User: The target is a transposase from Bacillota.

Target sequence: MNEIFIKSLYKTIVQDKELYRNQLDNSNIDKVTEEYLKQVLELYNDASQDKKDALVDFIELIMIDTISNMLGIIDGSSTLSGCDAESKLYLDGIDTDNELQDLFLEYVEEIDE

Starting binder: SEERERSRRFQRAARQQFKVFGKAIRALARKATPGQKRQVENLEKELAFLNNLVQRALTPEERRETARLIERLAERIERLARQQ

All structures and binding effects here are computed, not measured.

Is any binding benefit predicted from E44H in the binder?

Advisor: Yes, a predicted benefit. On helix 2, E44 hydrogen-bonds to the target's S81. Histidine still rests against S81 but bonds to T79. Shedding a negative charge probably suits this acidic target. H44 enters the baseline, the best design so far.

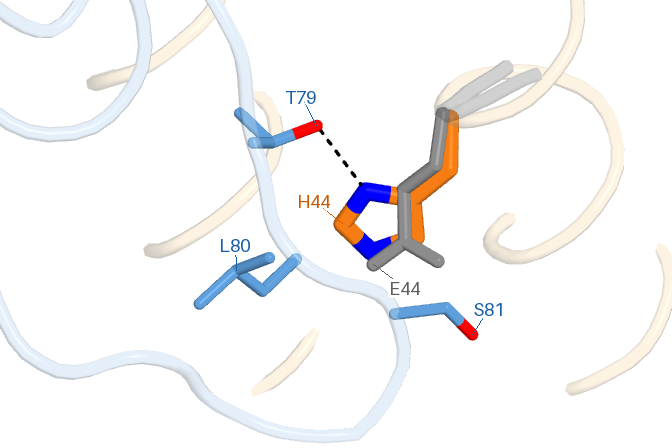
E44H beside target T79, L80 and S81, with the old side chain gray, the new one orange and target residues blue. These views use one predicted model apiece and draw its polar contacts as dashes; some don't hold up in repeat predictions, and the text doesn't count them.

User: Is R26K with N51Q a predicted upgrade?

Advisor: No, a steep downgrade, with no reliable pose. R26, on helix 1, lies against the target's D84, and N51, on helix 2, bonds to the target's S77 backbone. Longer glutamine may overshoot that bond, but either swap could be responsible.

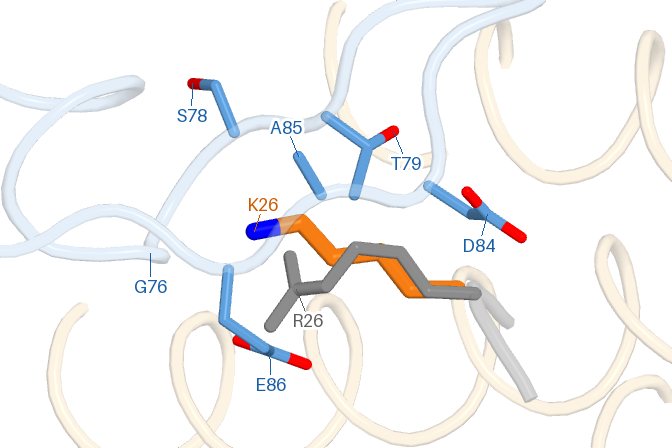
R26K near target D84, A85 and E86.

User: True or false: R30K would outperform the baseline in modelled binding.

Advisor: False, they roughly tie. Lysine still touches the target's D84 but loses arginine's salt bridge and backbone hydrogen bond there, so those seem dispensable in this design. R30 stays.

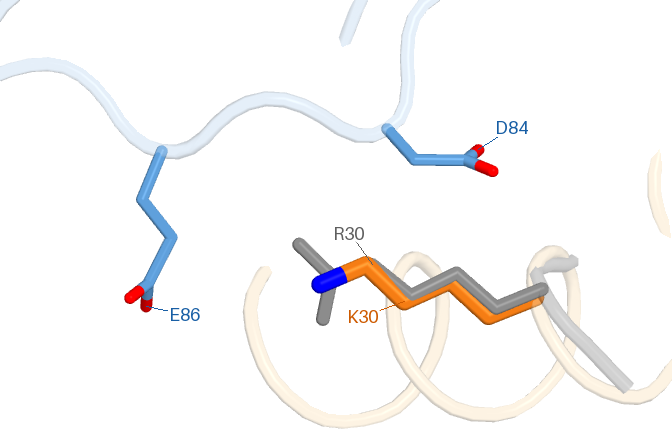
R30K near target D84 and E86.

User: After N52K and Q55N, is the binder expected to attach better?

Advisor: Yes, and both are kept. In the binder's loop, the shorter N55 bonds to target S68, where Q55 bonded to D65. Binder R12 also gains a salt bridge to target D102. Position 52 has no steady contact before or after, though its new charge may help. The credit is shared.

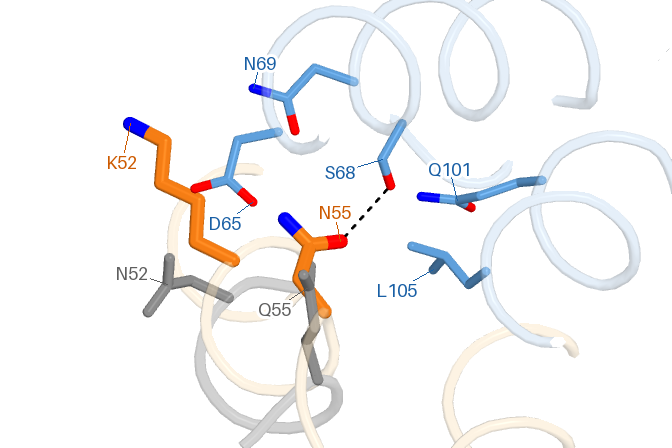
Q55N and N52K near target D65, S68 and N69.

User: Any predicted benefit from R12N with R15Q?

Advisor: None. The pair is a major liability, leaving no trustworthy pose. Both helix 1 arginines form salt bridges with the target's D102, and R12 also reaches E106. Shorter, neutral amides cannot replace that charge pairing.

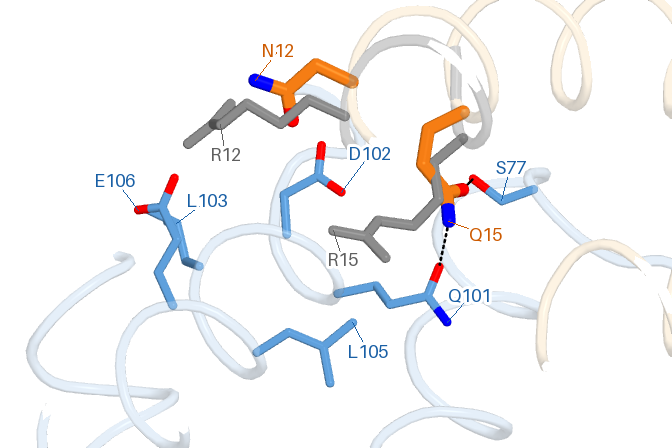
R15Q and R12N near target Q101, D102 and E106.

User: Is L47E an upgrade in the predictions?

Advisor: No, a large downgrade, and the binder finds no convincing placement. L47 on helix 2 sits against the target's T79. Glutamate likely spoils that nonpolar contact while bringing negative charge toward an acidic surface.

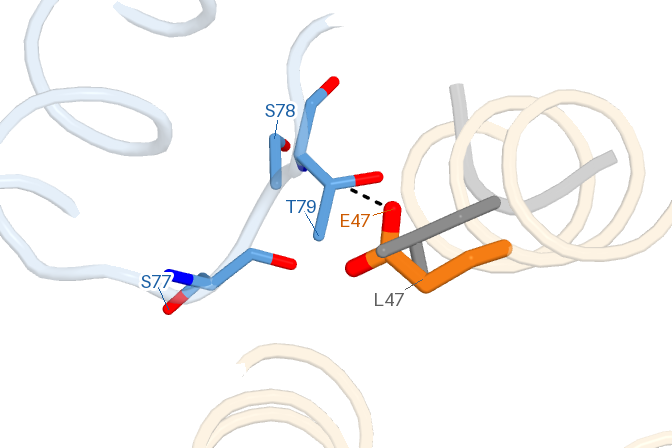
L47E beside target S77, S78 and T79.

User: True or false: R12Q, K19E, A29V and N51D together would improve predicted binding.

Advisor: False, they would badly underperform, with no dependable pose. R12's salt bridges go, and acids replace K19 and N51, which bond to the target backbone at N98 and S77 respectively. Aspartate cannot donate a hydrogen bond as asparagine can. A29 has no steady contact to lose. No single swap can be blamed.

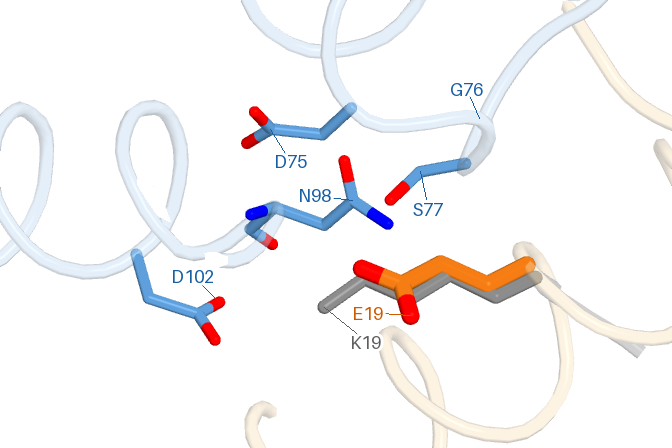
K19E laid onto the baseline's pose, near target G76, S77 and N98.

User: Does the binder attach better in the model after R8L, R15F, N51E and K52H?

Advisor: No, far less well, and its position becomes uncertain. R8 and R15 give up salt bridges to target E109 and D102, while an acid replaces N51 at the target's S77. With K52 also gone, the large drop in positive charge is a plausible cause.

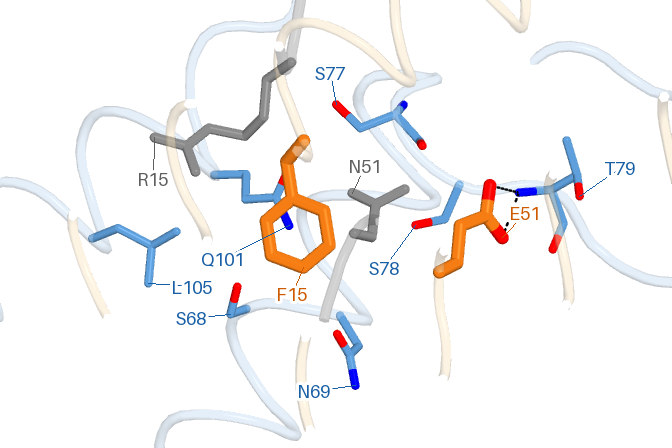
R15F and N51E near target S77, S78 and Q101.

User: Is any benefit expected from F18L?

Advisor: None, it's a predicted liability. On helix 1, both side chains touch the target's S77. Binder N51 gains contacts, while R12 loses its bridge to target D102. The flat ring may seat the helix better, but the contacts give no clear explanation.

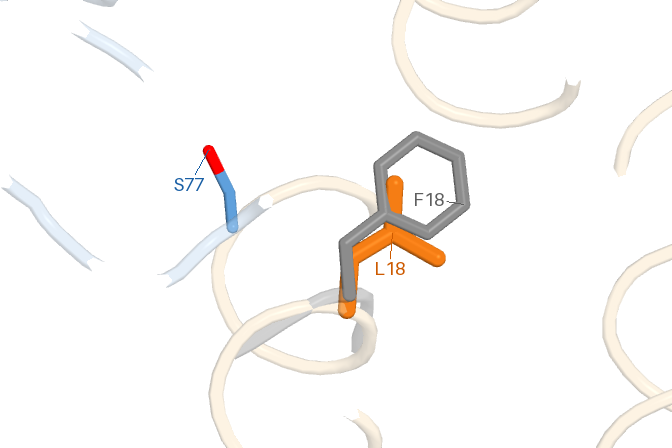
F18L beside target S77.

User: Is R4K with V54L a computed upgrade?

Advisor: Yes, and both join the baseline. K4 keeps arginine's salt bridge to target E113 but drops the one to E109. L54 grazes target L105, where valine made no steady contact. Binder R15 now meets target S77, and N51 touches S78 and bonds to Q101. The gain may come from this adjusted fit.

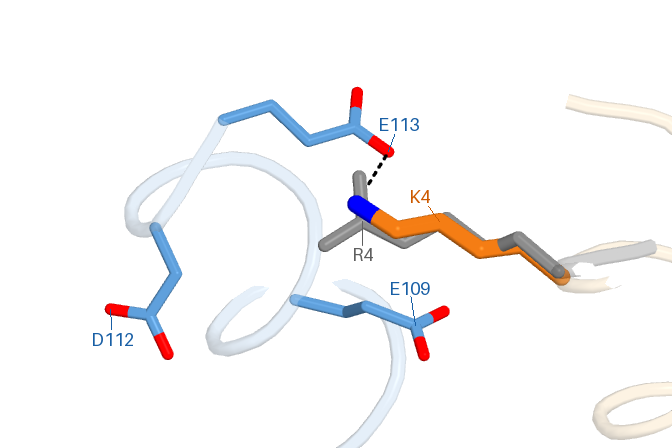
R4K near target E109, D112 and E113.

User: True or false: K19M with L47Y would beat the baseline in predicted binding.

Advisor: False, it would fall far behind, without a credible pose. Methionine lacks the amine with which K19 can bond to the target's N98 backbone. Tyrosine may be too bulky where L47 fits against target S78 and T79. Either could do the damage.

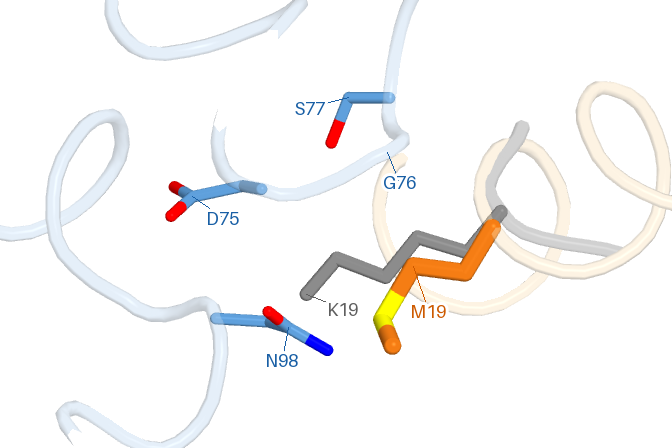
K19M laid onto the baseline's pose, near target G76, S77 and N98.

User: Is attachment predicted to improve after R12L, K19D, H44Y and R56S?

Advisor: No, it worsens sharply, and no pose is reliable. R12 and R56 surrender salt bridges to target D102, E106 and D65. Position 19 turns acidic, and tyrosine replaces the histidine bonded to target T79. The lost charge pairing probably matters, though the effects cannot be separated.

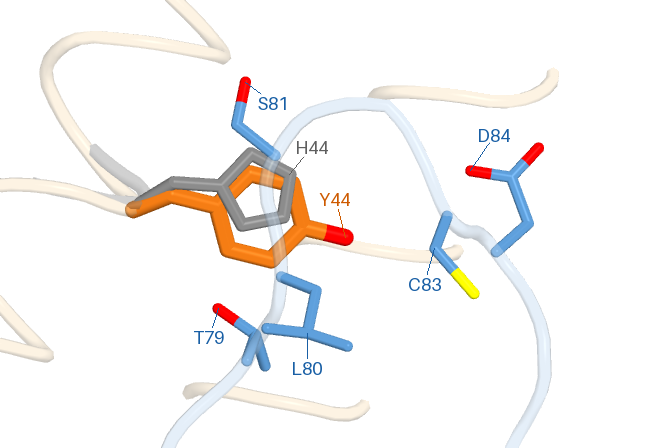
H44Y laid onto the baseline's pose, near target T79, L80 and S81.

User: Any modelled benefit from K4Q with K19R?

Advisor: No real benefit or harm, so the baseline stands. Q4 loses the bridge to target E113. R19 keeps the bond to the target's N98 backbone and adds one to S77. The effects may cancel, or both may be small.

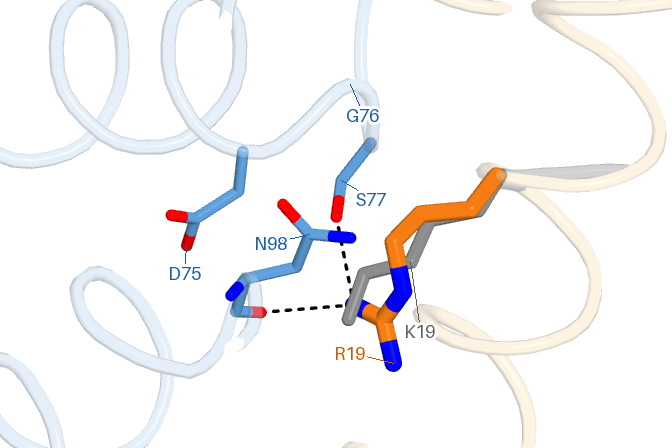
K19R near target G76, S77 and N98.

User: Is the variant with R26N, F49H, A57P and E62Q a predicted upgrade?

Advisor: Yes, and all four carry forward. N26 stays against target D84 and replaces a salt bridge to E86 with a hydrogen bond. P57 presses on target E109, which alanine only brushed, and may stiffen the binder's loop. Positions 49 and 62 make no steady contact, though E62Q removes a negative charge. Which swap helps most is unresolved.

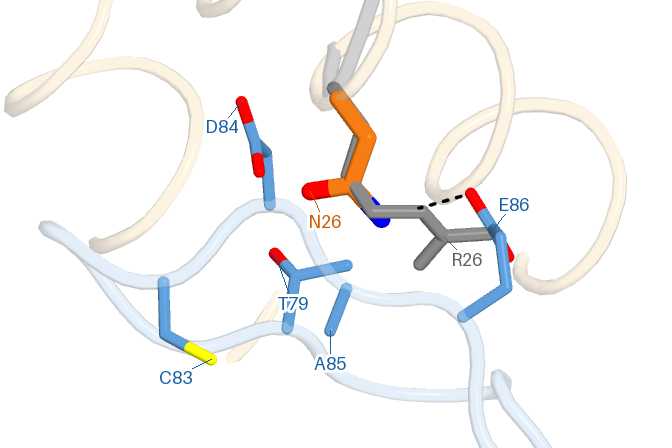
R26N near target D84, A85 and E86.

User: True or false: G22Y with R30K would bind better in the model.

Advisor: False, it would do far worse. On helix 1, G22 barely meets the target's G76 and T79. Tyrosine adds contacts there and at S78, A85 and E86, but binder N26 loses its bond to E86, and K30 loses the bridges to D84 and E86. Since R30K alone tied earlier, crowding by tyrosine is the likelier cause, although R30 may matter more now that R26 is gone.

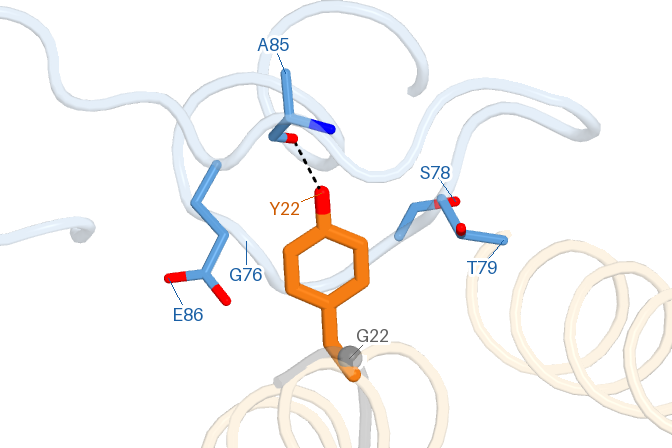
G22Y near target G76, S78, T79, A85 and E86.

User: After N26R, H44E, K52F and N55I, is the binder expected to attach better?

Advisor: No, much less well. R26 touches target E86 without asparagine's hydrogen bond, and E44 bonds to S81 instead of T79. F52 leaves the target's N69, which K52 now touches, and I55 cannot make N55's bonds to S68 and N69. Binder L47 also loses touch with S78 and T79. Greasy side chains seem ill suited to the polar patch around N69, though all four swaps may contribute.

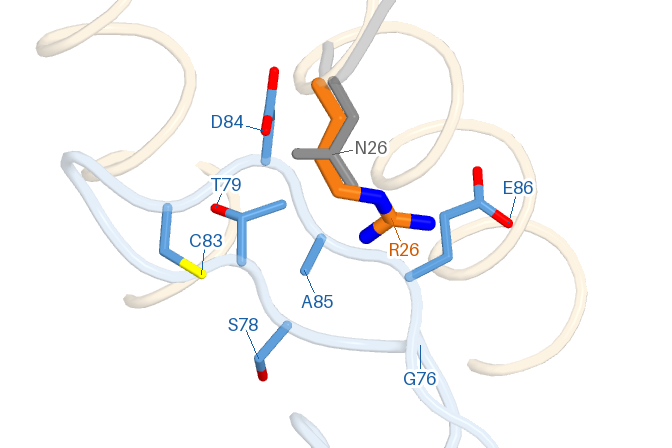
N26R near target D84, A85 and E86.

User: Which design is best overall?

Advisor: The one carrying R4K, R26N, E44H, F49H, N52K, V54L, Q55N, A57P and E62Q. It has a confidently modelled interface and is predicted to bind far better than the start.

Final binder: SEEKERSRRFQRAARQQFKVFGKAINALARKATPGQKRQVENLHKELAHLNKLLNRPLTPEQRRETARLIERLAERIERLARQQ

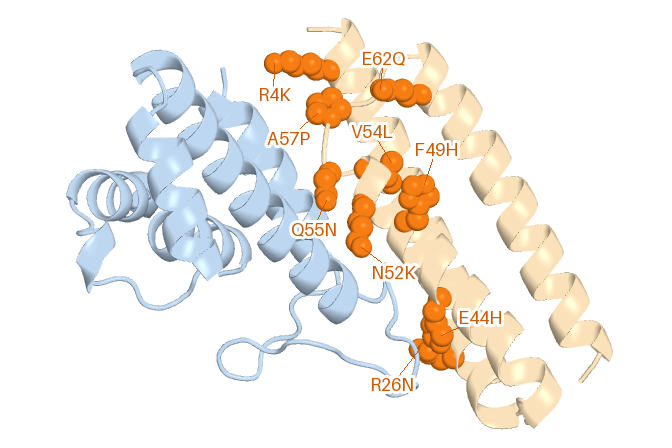
The final complex, with the target pale blue, the binder pale orange and side chains changed from the start as orange spheres.

User: What does this target want from a binder?

Advisor: The predictions favor positive charge facing its acidic helices: binder R8, R12 and R15 opposite E109, E106 and D102, and R56 opposite D65. Position 19 suits lysine or arginine, bonding to the target's N98 backbone.

Along the target's loop from G76 to E86, they favor a close fit: an aromatic F18, a tiny G22, a nonpolar L47, and hydrogen bonds from N26, H44 and N51, with R30 beside D84. Near target S68 and N69, they favor the polar K52 and N55. Much of this rests on combined swaps, so individual preferences are tentative.

They argue against new acids at the interface, stripping the central arginines, and bulky rings at 22 or 47, even when extra bulk makes more contacts.